Shaping a nanobody against a MarR family regulator

The starting design is a 121-residue nanobody that sits against a largely helical surface of its target, a DNA-binding MarR family transcriptional regulator from Microbacteriaceae.

Target sequence: MADALNPDELGAYFALVAAGDLLQRAVSTQLAEHGLTPLQFSILATLFEASGAAPESPGLRMSDLADTLVVSRSGLTYQVTQLEKAGLVSRSSSSADSRGVVAALTPEGLALIEAVFPGHVALVRAKFLDLVSADELATIRSALGRVSASLR

Starting nanobody: QVQLVESGGGLVQAGGSLRLSCAASGFTVSDNNMYWYRQAPGKEREWVAAIYAGGGGTRYADSVKGRFTISRDNAKNTVYLQMNSLKPEDTAVYYCNVEYVGLPIHLLFYWGQGTQVTVSA

Here is the predicted structure of the unmutated complex.
Amino acid sequence: MADALNPDELGAYFALVAAGDLLQRAVSTQLAEHGLTPLQFSILATLFEASGAAPESPGLRMSDLADTLVVSRSGLTYQVTQLEKAGLVSRSSSSADSRGVVAALTPEGLALIEAVFPGHVALVRAKFLDLVSADELATIRSALGRVSASLR
Amino acid sequence: QVQLVESGGGLVQAGGSLRLSCAASGFTVSDNNMYWYRQAPGKEREWVAAIYAGGGGTRYADSVKGRFTISRDNAKNTVYLQMNSLKPEDTAVYYCNVEYVGLPIHLLFYWGQGTQVTVSA
Repeated sequence: MADALNPDELGAYFALVAAGDLLQRAVSTQLAEHGLTPLQFSILATLFEASGAAPESPGLRMSDLADTLVVSRSGLTYQVTQLEKAGLVSRSSSSADSRGVVAALTPEGLALIEAVFPGHVALVRAKFLDLVSADELATIRSALGRVSASLR
Repeated sequence: QVQLVESGGGLVQAGGSLRLSCAASGFTVSDNNMYWYRQAPGKEREWVAAIYAGGGGTRYADSVKGRFTISRDNAKNTVYLQMNSLKPEDTAVYYCNVEYVGLPIHLLFYWGQGTQVTVSA
């Protein structure tokens, strides 16, 4: 019956899907120039933010990192293991035992994420932010924020 | 450090009211999208309400429209959920959540510990 999407609904849905897919491909390509996947970048960026917020207590417990990035613990553990092998992240198993495993950037990890940021920002500006108005950005943020909130 | 602390939960009879508070530290509530979620026993966590950064307005799940109101007090850096006409099916742990914009370019989601709301028939 009349459950079909109308042209405006189809246009918006496909615009979202197409723009998201194409932008993610561009982002993945830029990150790959630095040897990173998008999830690996998100992990490093999150640890970077944490180190700035609490310099005397750098890093995040693996459970907090998983919750903050909204990823499974097993998927996060695999990726953190790869980053540790690459020398970009370290884990300290708590000898106090009740605090869990903490992941933190190494000096090499910090240097890498700082080197990645300028090109990453430039890409997002050129391929997305410069193409829309401030009013459009505010609308995108609120509308898509609601969609993502309902899905997580 | 980003923290969210919920309070104001409790036991209330059907038809009653409660106001939940979410005190935030480590960021400015008006600059970020803020949400309330709830999780009833044996159920998946569900979105309840949103208040958007920069005056982008508010939104509600259909199950709470007209009964719940999300608001914020920028001076206290606190988000509220006013819950009126409560029903037993509103019984859940209520969580505050922020969609935090981390500089220079990433999105992070922080959660509070939750506050229990129990609505008796």

Numbering runs sequentially along each chain and follows no antibody scheme. The binder's first two binding loops, CDR1 and CDR2, meet the target helix carrying Arg141, Ser142, Arg146 and Ala149. Its third loop, CDR3, reaches across target Ala45, Glu49 and Thr68 to a mostly hydrophobic patch around Phe117 and Val121.

Every structure and effect described here is computed rather than measured. Each variant is made from, and compared with, the best design so far, called the template.

Would you expect Asp31Gln to loosen this binder's hold on the target? Yes, the predicted hold loosens. Binder Asp31 hydrogen-bonds to target Arg141 through its backbone, while the variant cannot be placed reliably. Glutamine offers the same backbone, so that contact does not explain the loss.

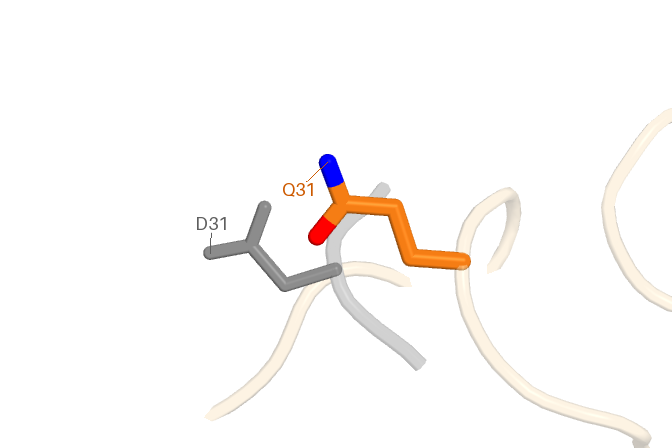
Asp31Gln, with the old side chain gray and the new one orange; target residues, blue in close-ups, are too distant to appear here. Each close-up shows one of several predicted models, with close polar atoms joined by dashes; some don't hold up in repeat predictions, and the text doesn't count them.

True or false: the Ala53Leu variant would outperform the template in binding the target. False, the two are predicted to roughly tie. In CDR2, Ala53 only grazes target Arg141, whereas the longer leucine rests against it. Binder Asn97 meanwhile loses its hydrogen bond to target Arg152, which may cancel the benefit.

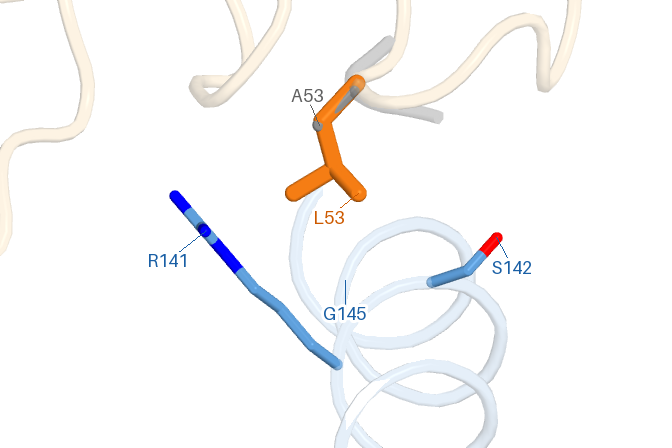
Ala53Leu beside target Arg141, Ser142 and Gly145, with the old binder laid onto the new pose.

Is the Val101Ala variant a weaker or stronger partner for the target? Weaker, the prediction suggests. Val101 in CDR3 makes only glancing contact with target Arg141, yet with alanine the binding arrangement becomes uncertain. Perhaps the branched valine helps support the shape of its own loop.

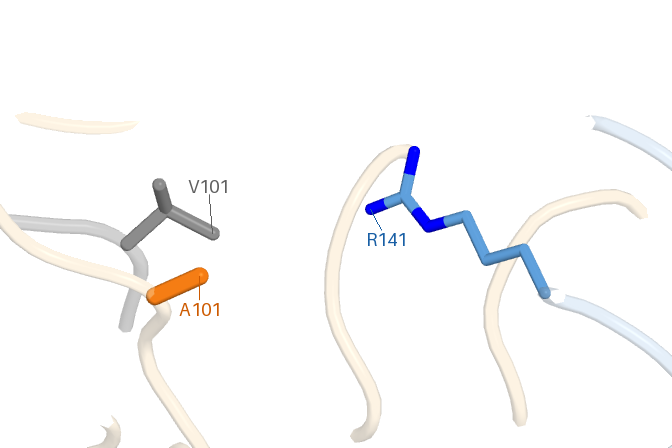
Val101Ala beside target Arg141.

Does the variant combining Ala53Leu and Gly56Thr lose affinity for the target? No, it gains predicted affinity and becomes the template. Binder Leu53 lies against target Arg141 and Ser142, and Thr56 hydrogen-bonds to target Ser142 and Arg146, where glycine hardly reached the serine. Target Arg152 trades hydrogen bonds with binder Tyr37 and Asn97 for a salt bridge with binder Glu99, and binder Arg59 stops leaning on target Arg146. Since leucine alone makes little difference, threonine appears to tip the balance, though it may need the leucine nearby.

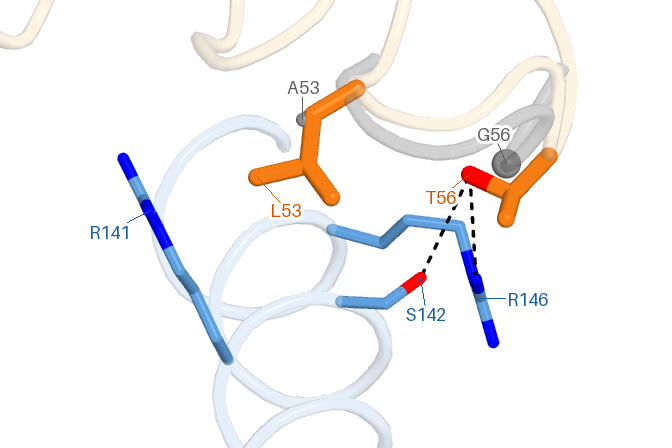
Gly56Thr and Ala53Leu with target Arg141, Ser142 and Arg146, the old binder laid onto the new pose.

Would you expect Asn32Tyr together with Tyr35Trp to loosen the hold? Yes, the modelled hold loosens, and no dependable placement emerges. In the template's CDR1, Asn32 hydrogen-bonds to target Arg141 and Tyr35 covers target Ala149. Both replacements are bulkier and may crowd the helix, but their effects cannot be separated.

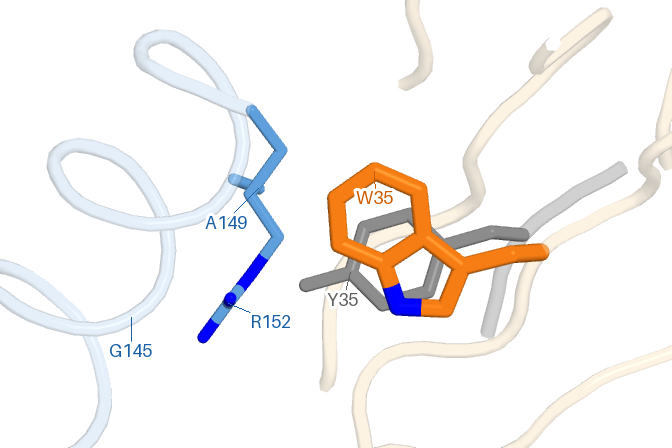
Tyr35Trp near target Gly145, Ala149 and Arg152.

True or false: the His106Pro variant would bind better than the template. False, it is predicted to fall far short. His106 in CDR3 rests on target Ala45, and the proline variant has no clear binding position. Proline removes the imidazole ring and restricts the backbone, which may not suit the loop as it sits in this template.

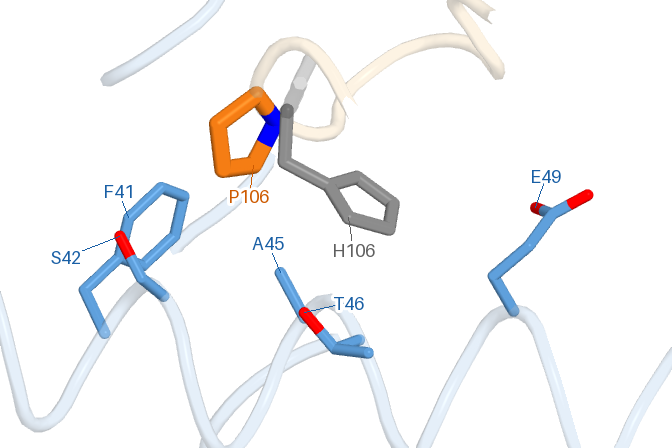
His106Pro among target Phe41, Ser42, Ala45, Thr46 and Glu49.

Is the Asp31Gln variant of the current template a weaker or stronger partner? Apparently neither, as computed. Binder Gln31 keeps the backbone hydrogen bond to target Arg141. Binder Tyr35 gains contact with target Arg152, while binder Thr56 loses its bond to target Ser142. The revised CDR2 may help the binder tolerate a mutation that hurt the starting design, but it is not carried forward.

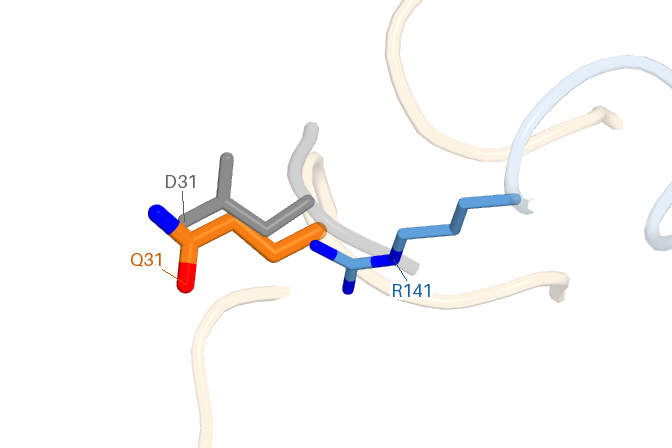
Asp31Gln beside target Arg141.

Does the Glu99Gln variant lose affinity for the target? Yes, predicted affinity drops sharply. Glu99 in CDR3 forms the salt bridge with target Arg152, and with glutamine the complex is no longer well defined. The two side chains are nearly the same size, so the negative charge is probably what matters.

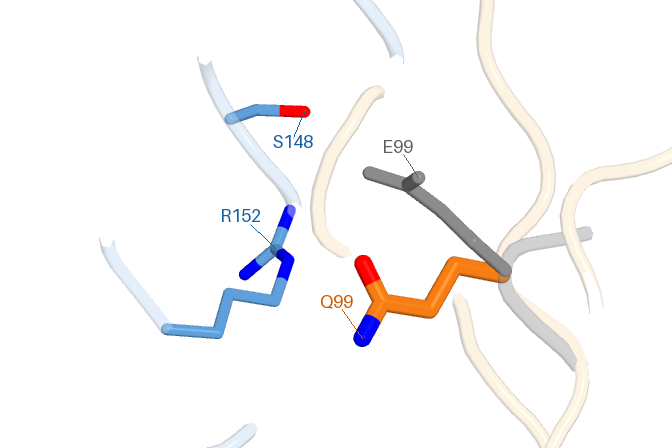
Glu99Gln near target Ser148 and Arg152, with the variant laid onto the earlier design's pose.

Would you expect Asp31Gly plus Thr56Phe to loosen the binder's grip? Yes, the predicted grip loosens greatly, leaving no trustworthy arrangement. Glycine could make the binder backbone that bonds to target Arg141 too mobile. Phenylalanine is large and lacks the hydroxyl that threonine offers target Ser142 and Arg146. Either mutation, or both, could be responsible.

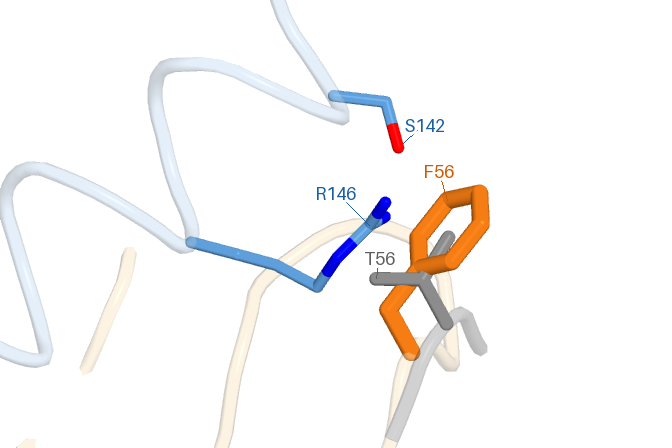
Thr56Phe beside target Ser142 and Arg146.

True or false: the Tyr110Asn variant would outperform the template. False, its computed binding is much poorer, and its position is uncertain. Binder Tyr110 only brushes target Glu49, so direct contacts do not account for so large a loss. A bulky side chain here may support CDR3 in a way that small, polar asparagine cannot.

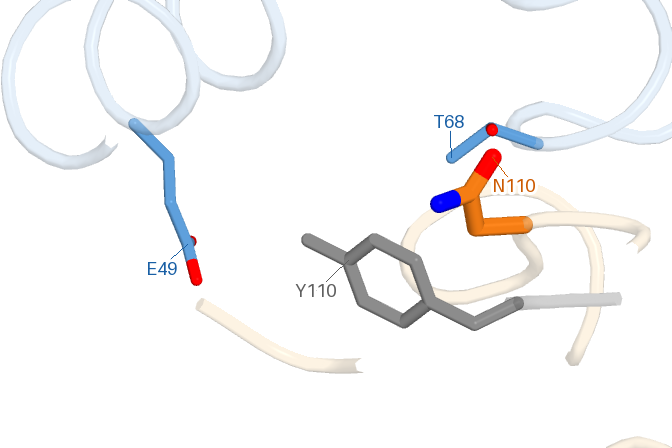
Tyr110Asn near target Glu49 and Thr68, with the variant laid onto the earlier design's pose.

Is the variant with Leu53Ala and Leu108Lys a weaker or stronger partner? Much weaker, by prediction, and without a reliable fit. In the template, Leu53 contacts target Arg141 and Ser142, while Leu108 nestles against target Thr46 and Thr68. Shortening one leucine and putting a charge in place of the other could spoil packing at both sites, though the share of each is unknown.

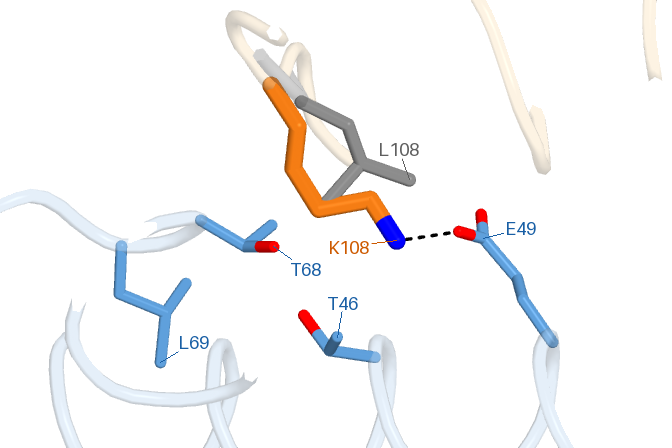
Leu108Lys among target Thr46, Glu49, Thr68 and Leu69.

Does the variant with Tyr35Phe and Tyr110Ile lose affinity? No, predicted affinity is about preserved, and the template stays. Binder Phe35 covers target Ala149 as tyrosine does, suggesting that the hydroxyl is dispensable. Binder Ile110 gives up tyrosine's faint touch on target Glu49 and makes no lasting contact, and binder Thr56 loses its bond to target Ser142. Unlike asparagine, isoleucine may retain enough hydrophobic bulk to support the loop.

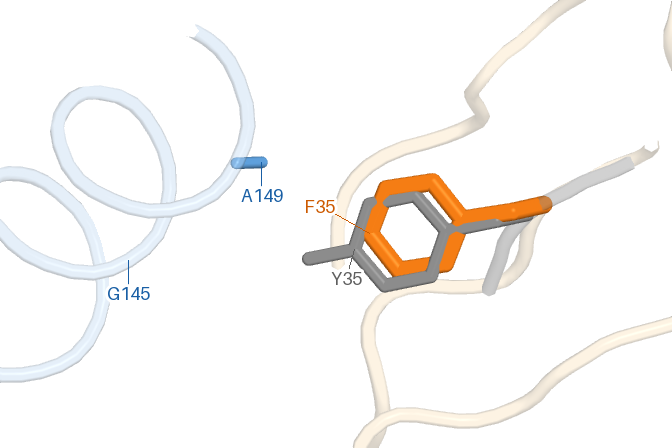
Tyr35Phe beside target Gly145 and Ala149.

Would you expect Tyr52Phe with Ile105Asp to loosen the hold? Yes, it loosens in the prediction, and the binder's placement becomes doubtful. In the template, Tyr52 lies on target Arg146 and Ala149, and Ile105 sits against target His120, Val121 and Val124. Burying aspartate in that greasy patch would plausibly be costly, although the lost tyrosine hydroxyl may also contribute.

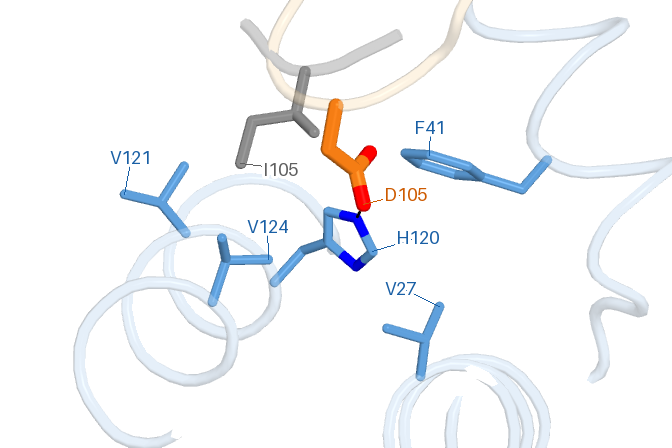
Ile105Asp among target Val27, Phe41, His120, Val121 and Val124.

True or false: the Leu107Pro variant would outperform the template. True, it is predicted to bind better, and it becomes the template. Binder Leu107 scarcely reaches target Arg152 and proline makes no consistent contact, but the neighbours shift. Binder Pro104 gains target Val121, binder Ile105 exchanges target Val124 for Ala45, and binder His106 leaves target Ala45 to hydrogen-bond with Ser42. The bond from binder Thr56 to target Ser142 is lost. Proline probably helps indirectly, by favoring a loop shape that fits better.

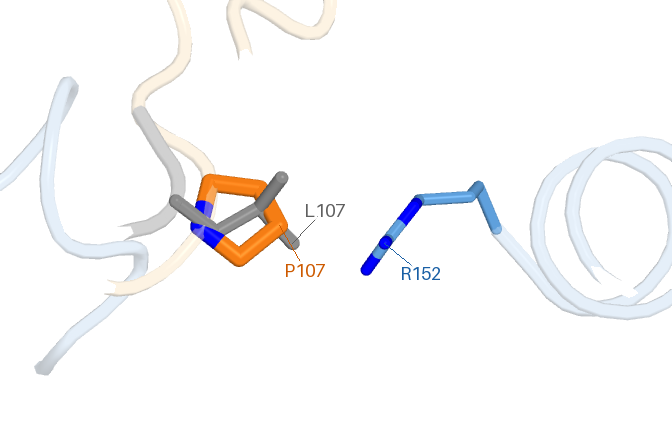
Leu107Pro near target Arg152.

With Pro107 in the binder, is the His106Pro variant a weaker or stronger partner? Stronger, according to the prediction, and it takes over as the template. Proline gives up histidine's hydrogen bond to target Ser42 and only skims that residue. In return, binder Leu103 settles on target Ala45, binder Ile105 on target Ser42, and binder Tyr110 on target Thr68. The same mutation is very damaging next to Leu107, so the adjacent prolines seem to shape the loop together.

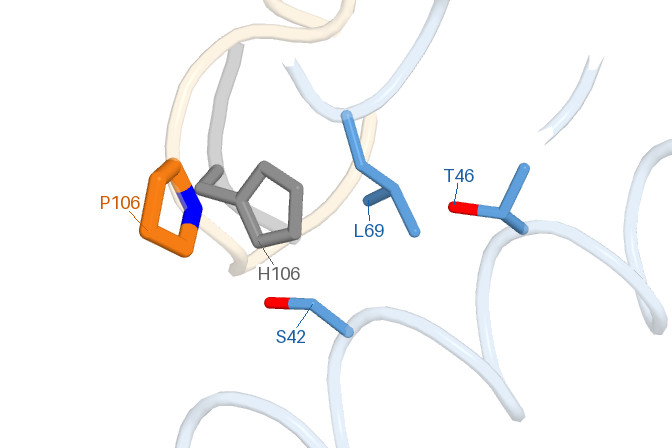
His106Pro near target Ser42, Thr46 and Leu69.

Does the Glu99Ala variant lose affinity for the target? Yes, the computed loss is large, and no convincing complex remains. Alanine has neither the reach nor the charge to pair with target Arg152. Together with the glutamine result, this points to the salt bridge as an anchor.

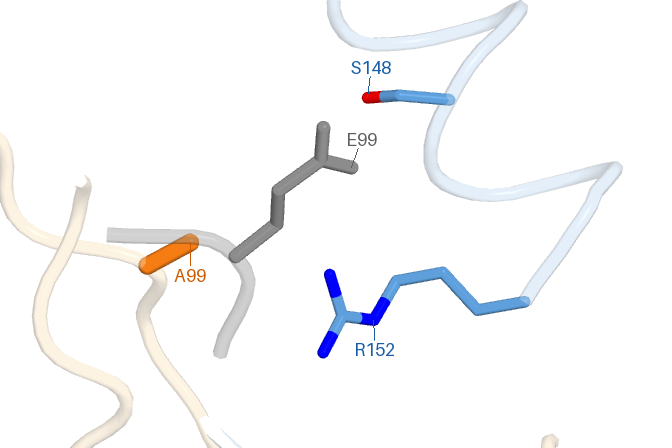
Glu99Ala near target Ser148 and Arg152.

Would you expect Arg59Tyr to loosen this binder's hold? Yes, the predicted hold is far looser. In this template, Arg59 hydrogen-bonds to the backbone of target Ala149 and Ser150 and lies against the serine. These residues end a helix, where exposed carbonyl oxygens likely welcome a positive hydrogen-bond donor. Tyrosine merely grazes target Arg146, and binder Asn33 and Thr56 lose their packing against target Ala149 and Arg146, respectively.

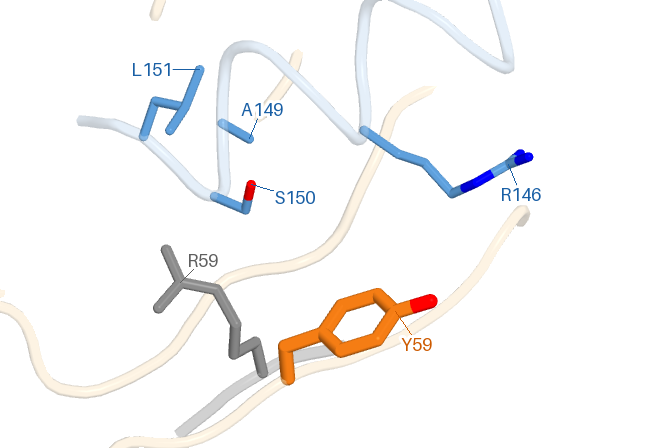
Arg59Tyr among target Arg146, Ala149, Ser150 and Leu151.

The best design overall carries Ala53Leu, Gly56Thr, His106Pro and Leu107Pro. It is predicted to bind far better than the starting design, and its interface is modelled with confidence.

Final nanobody: QVQLVESGGGLVQAGGSLRLSCAASGFTVSDNNMYWYRQAPGKEREWVAAIYLGGTGTRYADSVKGRFTISRDNAKNTVYLQMNSLKPEDTAVYYCNVEYVGLPIPPLFYWGQGTQVTVSA

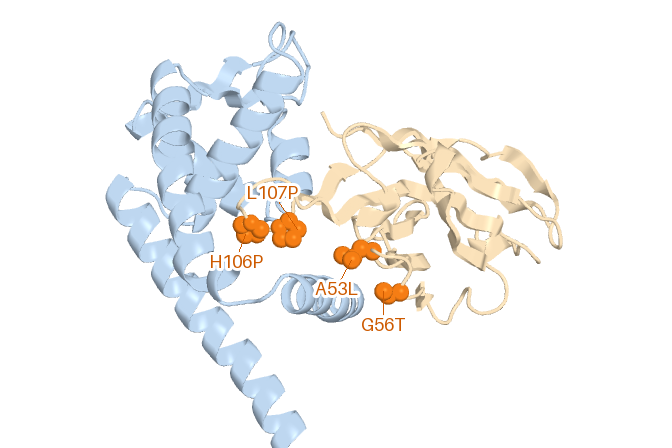
The whole final complex, with the target pale blue, the binder pale orange and side chains that differ from the start as orange spheres.

Along the target's last helix and the residues just beyond it, the predictions favor well-placed charges: glutamate at binder position 99 for target Arg152, and arginine at binder position 59 for the backbone of target Ala149 and Ser150. Around these, they favor aromatic rings at binder positions 35 and 52 over target Ala149, and the binder's Leu53 and small, polar Thr56 against target Arg141 and Arg146.

In CDR3, the predictions favor a largely hydrophobic loop with prolines at 106 and 107. Binder Leu103, Pro104 and Ile105 cover target Phe41, Ala45, Phe117 and His120, while binder Leu108 and Phe109 lie along target Thr46, Thr68 and Val70. Binder position 110 appears to need bulk. The predictions argue against neutralizing Glu99, putting tyrosine in place of Arg59, or introducing Pro106 without Pro107. Less certainly, because those mutations come in pairs, they also discourage charges at binder positions 105 and 108 and larger rings at 35 and 56.